# Mutating a nanobody against a Pasteurella YrhB domain-containing protein

A phenylalanine on a helix of the target, a YrhB domain-containing protein from Pasteurella, offers its aromatic ring to this nanobody. Much of the remaining site lies in two loops, which meet the binder's CDR3 loop and nearby framework.

Target sequence: MITKQYAQNKIEKLLKSDFKDQVVILEEATIESKFCWVFFYQSKKYIETQDFSYQLAGNAPYIVSKIDGAIEETGTAYNIAHYIDIFENKMKRSKI

Starting nanobody: EVQLVESGGGLVQAGGSLRLSCVASGITLDGRQLAWYRQPPGNERDWVATISDDSPKYADSVKGRFTVSRDNAKNTLYLQMNSLEPEDTATYYCWDFDGAIWGQGTLVTVSS

Folding the sequences together gives this model.
């Protein structure tokens, strides 16, 4: 089982690779589930200015497995709960 | 089970008005930060309006013509569009920042 901080550090590295220093994790929005964490991120410029024109939309959050630290990008066609359910069901079947 | 469903799009003449609805199921819209975006044909999605803490904000291109509002009793987000122009032609989407979900979109076509 990996720690939340280790999982968060993995996502921070991924975001820095993809966006440089333009985004941050919204730590207060992090969801914990039985087998995973879900990390949301947002534009630094929006956070700093409160200018909604900089606010990201369509930026799917990331799932990180508590078991092995595998990262899965979710989607935006369904609510985040849907993607969590898919992940959790996959983990339950894998243990059987 | 969670869905956002936009409706109210259609063909309208320039100068006309339309009201778009985004009805949520499986979640409650009250207290959420919600937005309208639009995607003109062949272009990226552009921000139109956001409502947060019942305080609306608008893109410069729609200020004074469009109004975003929320009816929590009907679990519905609205976009009232007045003085429509051909440049407003797009597929309009609602977005829930908290749930990270788009609706399926409703097409608005403004003819000259």
């Amino acid at each position: 089982m990996i720690t939340k901080q280790y999982a968060q550090n993995k996502i921070e590295k991924l975001l820095k690779s993809d966006f440089k220093d333009q985004v941050v994790i919204l730590e207060e929005a992090t969801i914990e589930s039985k087998f995973c964490w879900v990390f949301f991120y947002q534009s630094k410029k929006y956070i700093e200015t409160q200018d909604f024109s900089y606010q990201l939309a369509g930026n799917a959050p990331y799932i990180v497995s508590k078991i092995d630290g595998a990262i899965e990008e979710t989607g935006t066609a369904y609510n985040i709960a849907h993607y969590i359910d898919i992940f959790e069901n996959k983990m339950k079947r894998s243990k059987i | 089970e969670v869905q956002l469903v936009e409706s109210g799009g259609g063909l309208v003449q320039a100068g006309g008005s339309l009201r778009l609805s985004c009805v949520a199921s499986g979640i409650t819209l009250d207290g959420r930060q919600l937005a309208w975006y639009r995607q003109p044909p062949g272009n990226e999605r552009d921000w139109v309006a956001t409502i947060s803490d019942d305080s609306p904000k608008y893109a410069d291109s729609v200020k004074g013509r469009f109004t975003v509002s929320r009816d929590n009793a009907k679990n519905t987000l609205y976009l009232q569009m007045n003085s429509l122009e051909p440049e407003d032609t797009a597929t309009y989407y609602c977005w829930d920042f908290d749930g990270a979900i788009w609706g399926q979109g409703t097409l608005v076509t403004v003819s000259s």

All structures and binding changes here come from a computational model's assessment of predicted interfaces, not from measurement. Numbering is sequential along each chain and follows no antibody scheme. Each variant adds one mutation to the template, the best design so far.

## A100→M

Binder A100, in CDR3, rests against target P61. Is this binder improved by A100→M?

Prediction: It appears not; binding stays about the same. Methionine touches target F40 and N59 instead of P61, perhaps an even trade. The template keeps alanine.

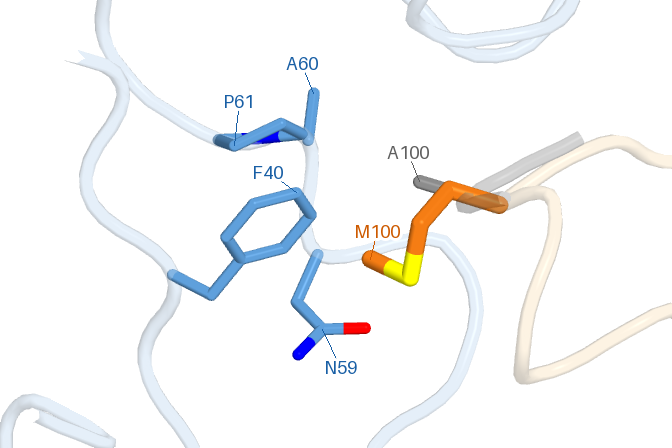
A100→M, with the old side chain in gray, the new one in orange, and target F40, N59, A60 and P61 in blue. The close-ups each come from a single predicted structure, whose polar contacts are dashed; the discussion ignores those that don't recur across predictions.

## A100→V

Valine puts a branched side chain in place of the alanine touching target P61. How does A100→V look for binding?

Prediction: Poor; modelled binding deteriorates. Valine meets target F40 instead, while binder G99 loses its backbone hydrogen bond to target I80 and binder I101 leaves target N79. Branching close to the backbone may displace CDR3.

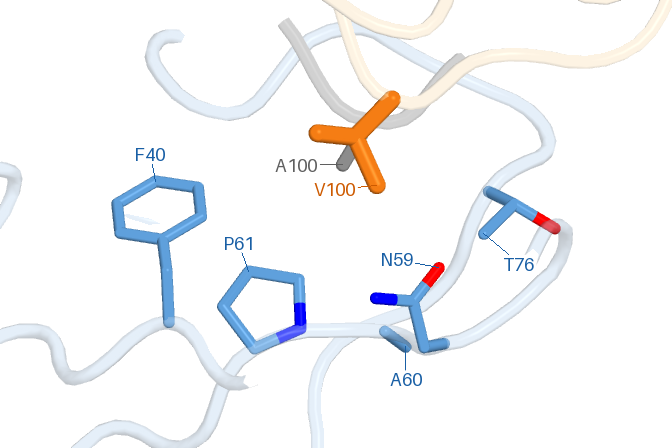
A100→V beside target F40, N59, P61 and T76.

## G99→I

Binder G99, in CDR3, forms a backbone-to-backbone hydrogen bond with target I80. Should I prioritize G99→I when choosing which binders to make?

Prediction: No; expected binding falls sharply. No reliable binding arrangement emerges. Glycine probably allows a close approach or a backbone turn that a bulky residue cannot.

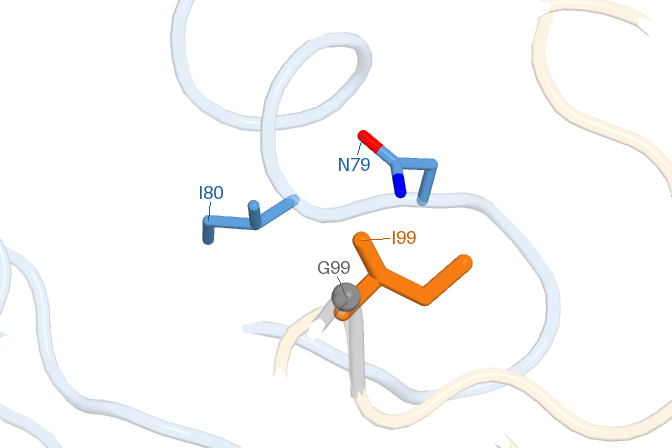
G99→I laid onto the earlier design's pose, near target N79 and I80.

## K57→H

Binder K57, in CDR2, lies against F52, the target's helical phenylalanine. Is this binder improved by K57→H?

Prediction: It appears so, and by a large margin. Histidine keeps the contact, and binder S52 now touches target F52 too. A compact ring may suit the aromatic surface better than a flexible, charged lysine. This variant becomes the template.

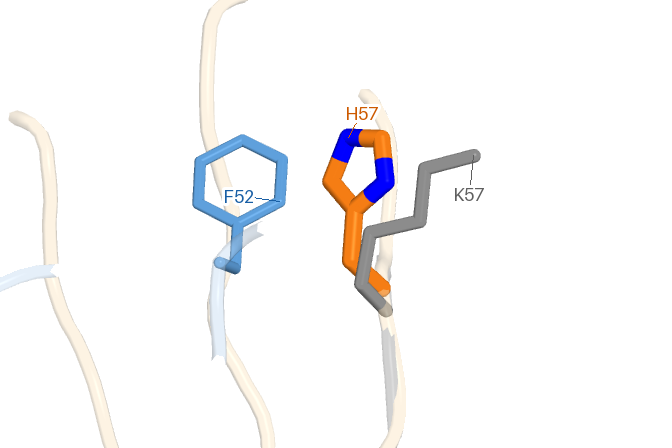
K57→H beside target F52.

## Q33→W

In the template, Q33 of CDR1 hydrogen-bonds to target Y46 and Q55. How does Q33→W look for binding?

Prediction: Very poor; computed binding drops steeply. The nanobody docks differently, with tryptophan against target Y78, N79 and I80. The large ring probably cannot reproduce glutamine's polar fit.

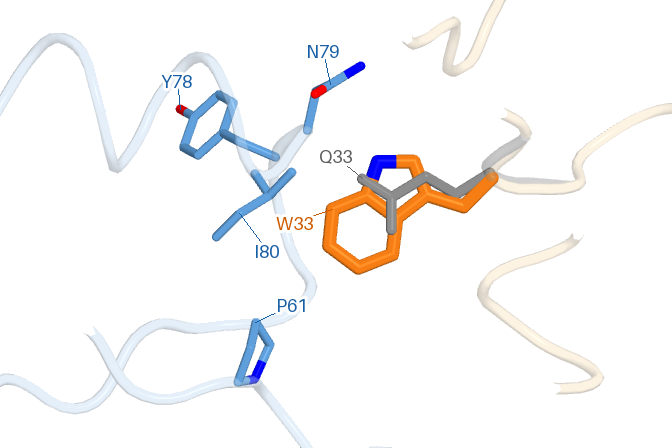
Q33→W near target P61, Y78, N79 and I80, with the old binder laid onto the new pose.

## F97→M

Binder F97, in CDR3, presses against target loop residues Q55 and A57. Should I prioritize F97→M?

Prediction: No; expected binding is far weaker. The model cannot place the nanobody with confidence. Methionine is also hydrophobic, which suggests that the ring's flat, rigid shape matters.

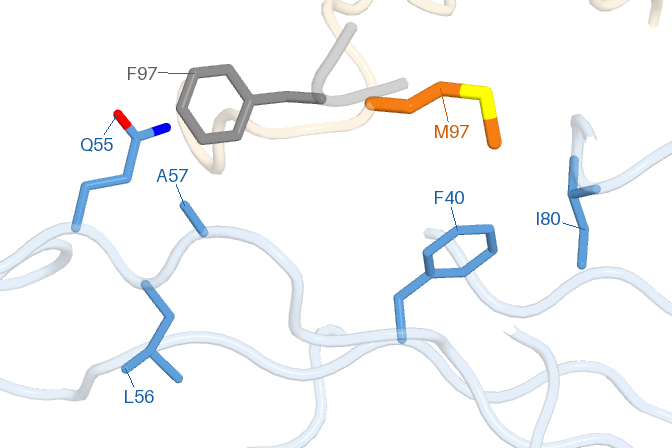
F97→M with target F40, Q55, L56, A57 and I80.

## T50→H

Binder T50, in CDR2, touches target F52. Is this binder improved by T50→H?

Prediction: It appears not; modelled binding worsens greatly. Histidine still touches target F52 and adds a hydrogen bond to target Q55, but binder S52 loses its contact with F52. Crowding by the larger side chain may outweigh the new bond.

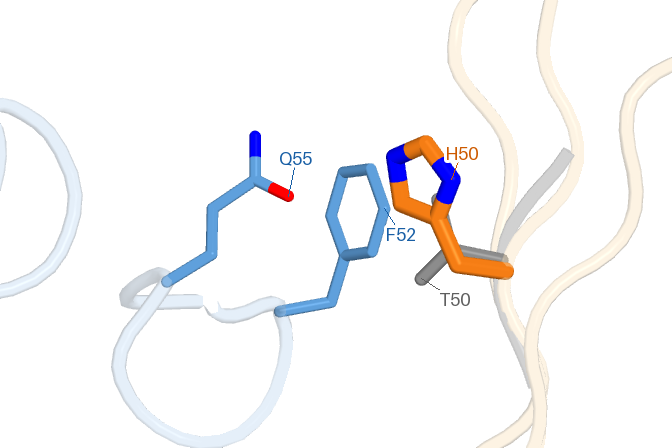
T50→H beside target F52 and Q55.

## I101→Q

Binder I101, in CDR3, lies along target loop residues A77, Y78 and N79. How does I101→Q look for binding?

Prediction: Promising; computed binding improves. Glutamine stays against target Y78 and N79 but gives up A77. The contacts alone do not explain the gain, though an amide may suit these partly polar neighbors. This variant becomes the template, carrying K57→H with it.

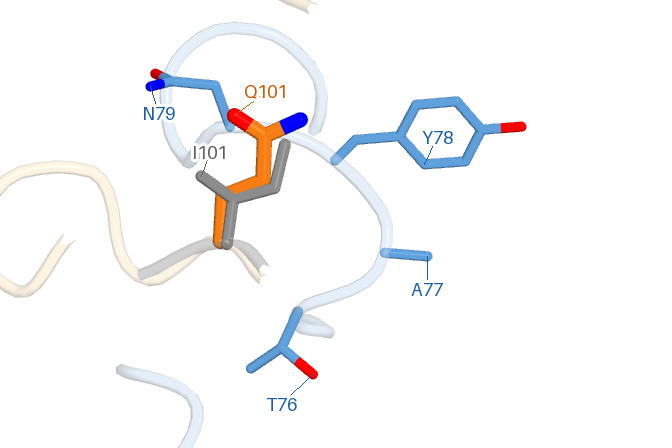
I101→Q beside target T76, A77, Y78 and N79.

## A100→M alongside H57 and Q101

In the updated template, binder A100 still touches target P61. Should I prioritize A100→M in this setting?

Prediction: No particular reason; expected binding is essentially unchanged. Methionine reaches target F40, N59 and P61. Binder Q101 gains a hydrogen bond to the backbone of target A77, while binder Q33 loses its bond to target Y46. These changes may cancel, and the template keeps alanine.

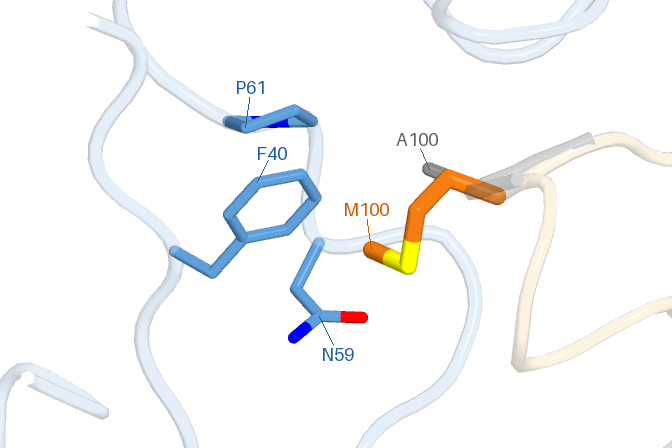
A100→M with target F40, N59 and P61.

## Q101→T

Binder Q101 contacts target Y78 and N79, and threonine is a shorter polar residue. Is this binder improved by Q101→T?

Prediction: It appears not; modelled binding is much worse. Threonine hydrogen-bonds to the target backbone at T76 and Y78 and touches N79. It may be too short to lie against Y78 as glutamine does, although the contacts leave the size of the loss unexplained.

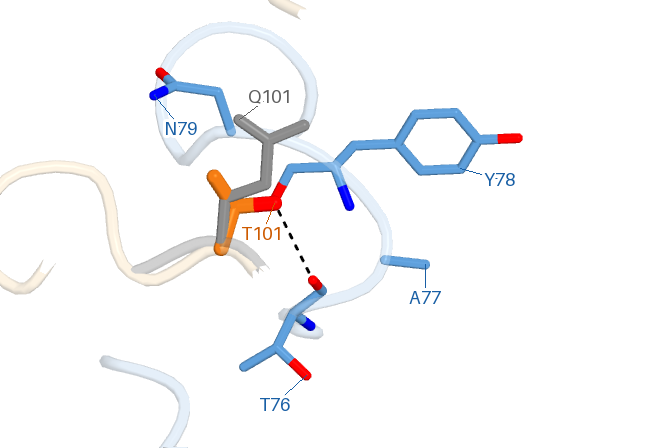
Q101→T beside target T76, A77, Y78 and N79.

## D54→G

Binder D54, in CDR2, has no consistent contact with the target. How does D54→G look for binding?

Prediction: Unremarkable, with computed binding about the same. Glycine finds no lasting partner either. Binder S52 loses touch with target F52, which suggests that this contact matters little by itself. The template keeps aspartate.

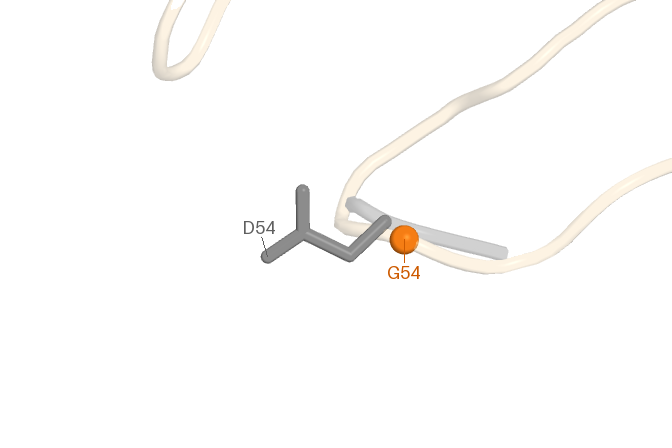
D54→G, with no target residue close enough to draw.

## G99→M

Binder G99 bonds through its backbone to target I80, and methionine adds a flexible, unbranched side chain there. Should I prioritize G99→M?

Prediction: No; expected binding falls steeply. As with isoleucine, no dependable complex emerges. Branching therefore seems less important here than losing glycine's small size or backbone freedom.

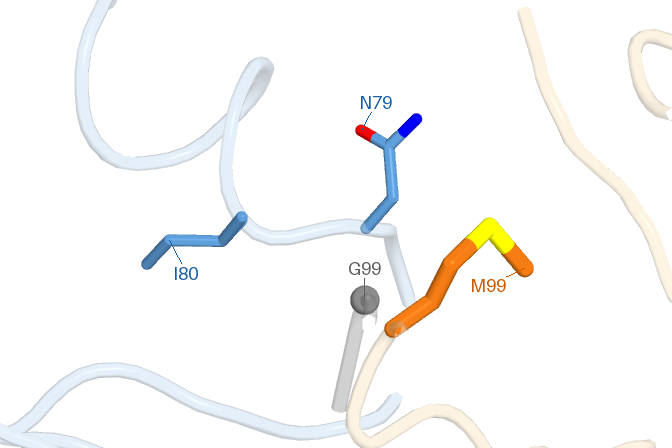
G99→M laid onto the earlier design's pose, near target N79 and I80.

## A100→I

Isoleucine adds hydrophobic bulk where binder A100 meets target P61. Is this binder improved by A100→I?

Prediction: It appears not; modelled binding worsens greatly. Isoleucine touches target F40 and P61, and binder Q101 gains a hydrogen bond to the backbone of target A77, so the contacts do not explain the loss. Isoleucine and valine both branch at the first side-chain carbon, unlike the tolerated methionine, and that shape may strain the loop.

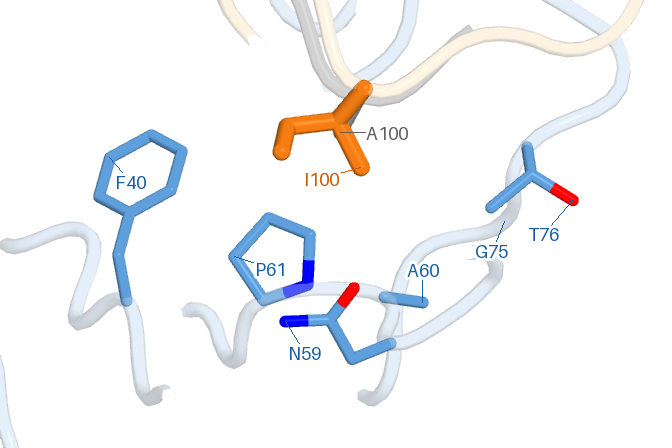
A100→I with target F40, N59, P61, G75 and T76.

## W95→F

Binder W95, in CDR3, spans the target's loops, touching A57, G58 and T76. How does W95→F look for binding?

Prediction: Very poor; computed binding is far weaker. The nanobody shifts to another pose, with phenylalanine against target A29. The smaller ring probably cannot bridge the loops as tryptophan does.

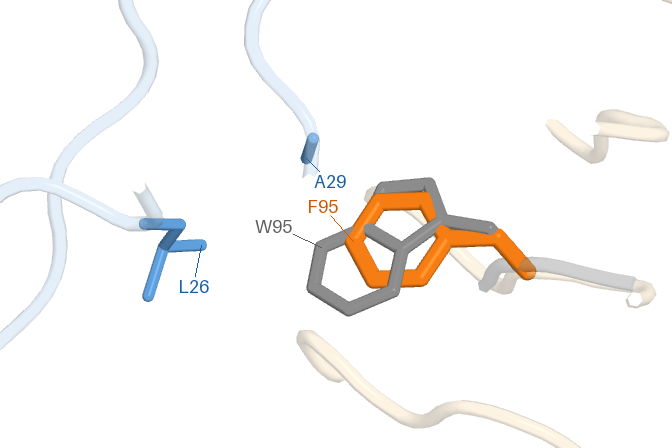
W95→F near target L26 and A29, with the old binder laid onto the new pose.

## Q101→R

Arginine brings length and positive charge where binder Q101 meets target Y78 and N79. Should I prioritize Q101→R?

Prediction: No; expected binding drops sharply. Arginine keeps target Y78 and hydrogen-bonds to the backbone of target A77, but loses N79. Together with threonine, it suggests that side-chain fit counts for more here than added bonds to the backbone.

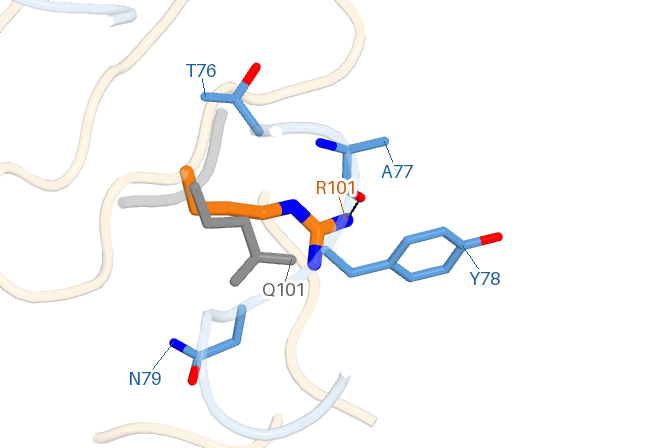
Q101→R beside target T76, A77, Y78 and N79.

## F97→S

Binder F97 holds its ring against target Q55 and A57, whereas serine is small and polar. Is this binder improved by F97→S?

Prediction: It appears not; modelled binding is far worse. The nanobody's placement becomes uncertain, as it does with methionine. This stretch of target loop seems to need the broad surface of a ring.

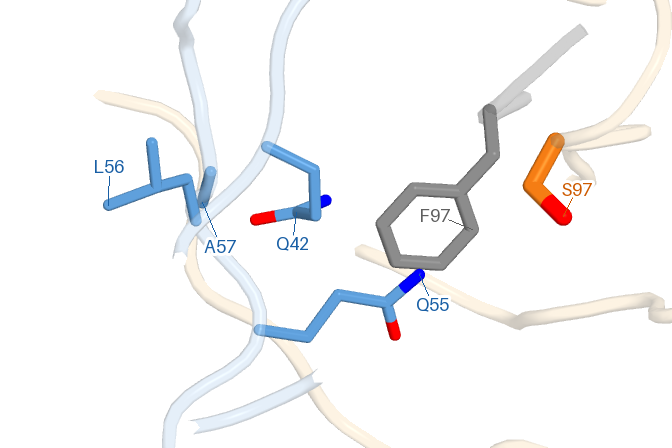
F97→S with target Q42, Q55, L56 and A57.

## Q33→M

Binder Q33 hydrogen-bonds to target Y46 and Q55, and methionine is a nonpolar residue of similar size. How does Q33→M look for binding?

Prediction: Very poor; computed binding deteriorates greatly. The model finds no convincing way to dock the nanobody. Since size changes little, losing the amide's hydrogen bonds is the likely cause.

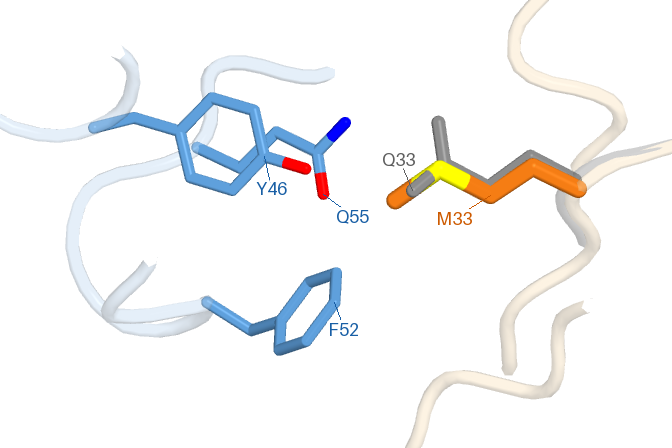
Q33→M laid onto the earlier design's pose, near target Y46, F52 and Q55.

## Q33→S

Serine offers a hydroxyl in place of the amide linking binder Q33 to target Y46 and Q55. Should I prioritize Q33→S?

Prediction: No; expected binding is much weaker. Again no trustworthy pose emerges. Serine is probably too short to reach these partners, so polarity alone seems insufficient.

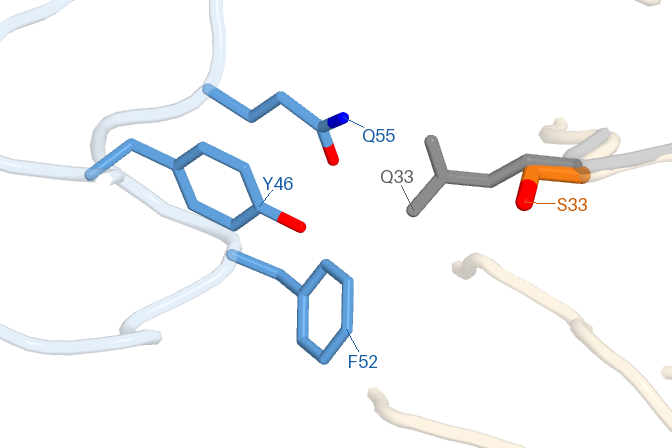
Q33→S laid onto the earlier design's pose, near target Y46, F52 and Q55.

## T50→K

Lysine puts a long, charged side chain where binder T50 touches target F52. Is this binder improved by T50→K?

Prediction: It appears not; modelled binding worsens. Lysine keeps target F52 and hydrogen-bonds to target Y46 and Q55, while binder Q33 loses those same partners and binder S52 leaves F52. As with histidine, a larger residue seems to gain bonds at its neighbors' expense.

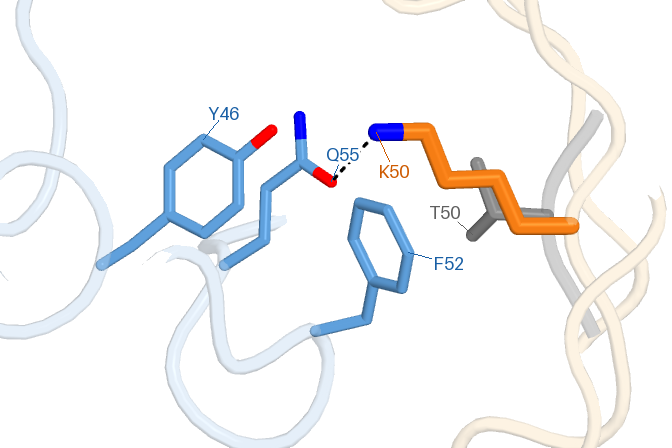
T50→K beside target Y46, F52 and Q55.

## K57→H and I101→Q together

The best design overall carries K57→H and I101→Q. It is predicted to bind far better than the starting nanobody, and its interface is modelled with confidence.

Final nanobody: EVQLVESGGGLVQAGGSLRLSCVASGITLDGRQLAWYRQPPGNERDWVATISDDSPHYADSVKGRFTVSRDNAKNTLYLQMNSLEPEDTATYYCWDFDGAQWGQGTLVTVSS

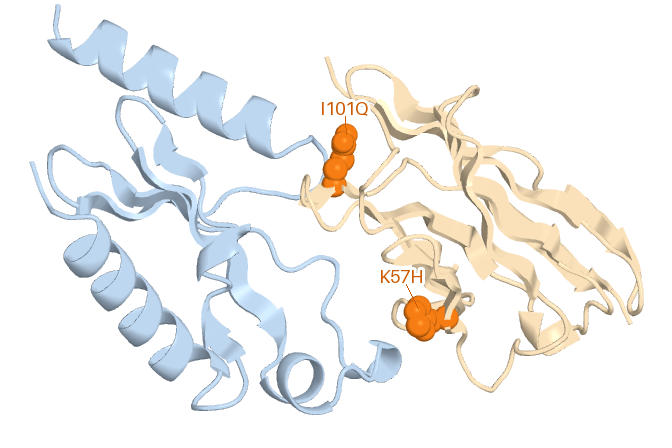
The whole final complex, with the target in pale blue, the binder in pale orange, and the side chains from K57→H and I101→Q as orange spheres.

## What this target wants from a binder

Around target F52, the predictions favor histidine over lysine at binder position 57 and a small threonine at 50. Target Y46 and Q55 are best served by glutamine at binder position 33, which combines reach with hydrogen bonding.

Along the target loops, the predictions favor the binder's aromatic W95 and F97, glycine at 99, alanine or unbranched methionine at 100, and neutral glutamine at 101. Binder framework residues V2, Y37, W47 and W102 also line the interface, though no variant tests them. Binder position 54, with no consistent target contact, tolerates glycine.

The predictions argue against shrinking the CDR3 aromatics, adding bulk at 50 or 99, branching near the backbone at 100, and replacing glutamine at 33 or 101. At positions 50 and 101 especially, they appear to favor a side chain that fits over one that simply adds hydrogen bonds.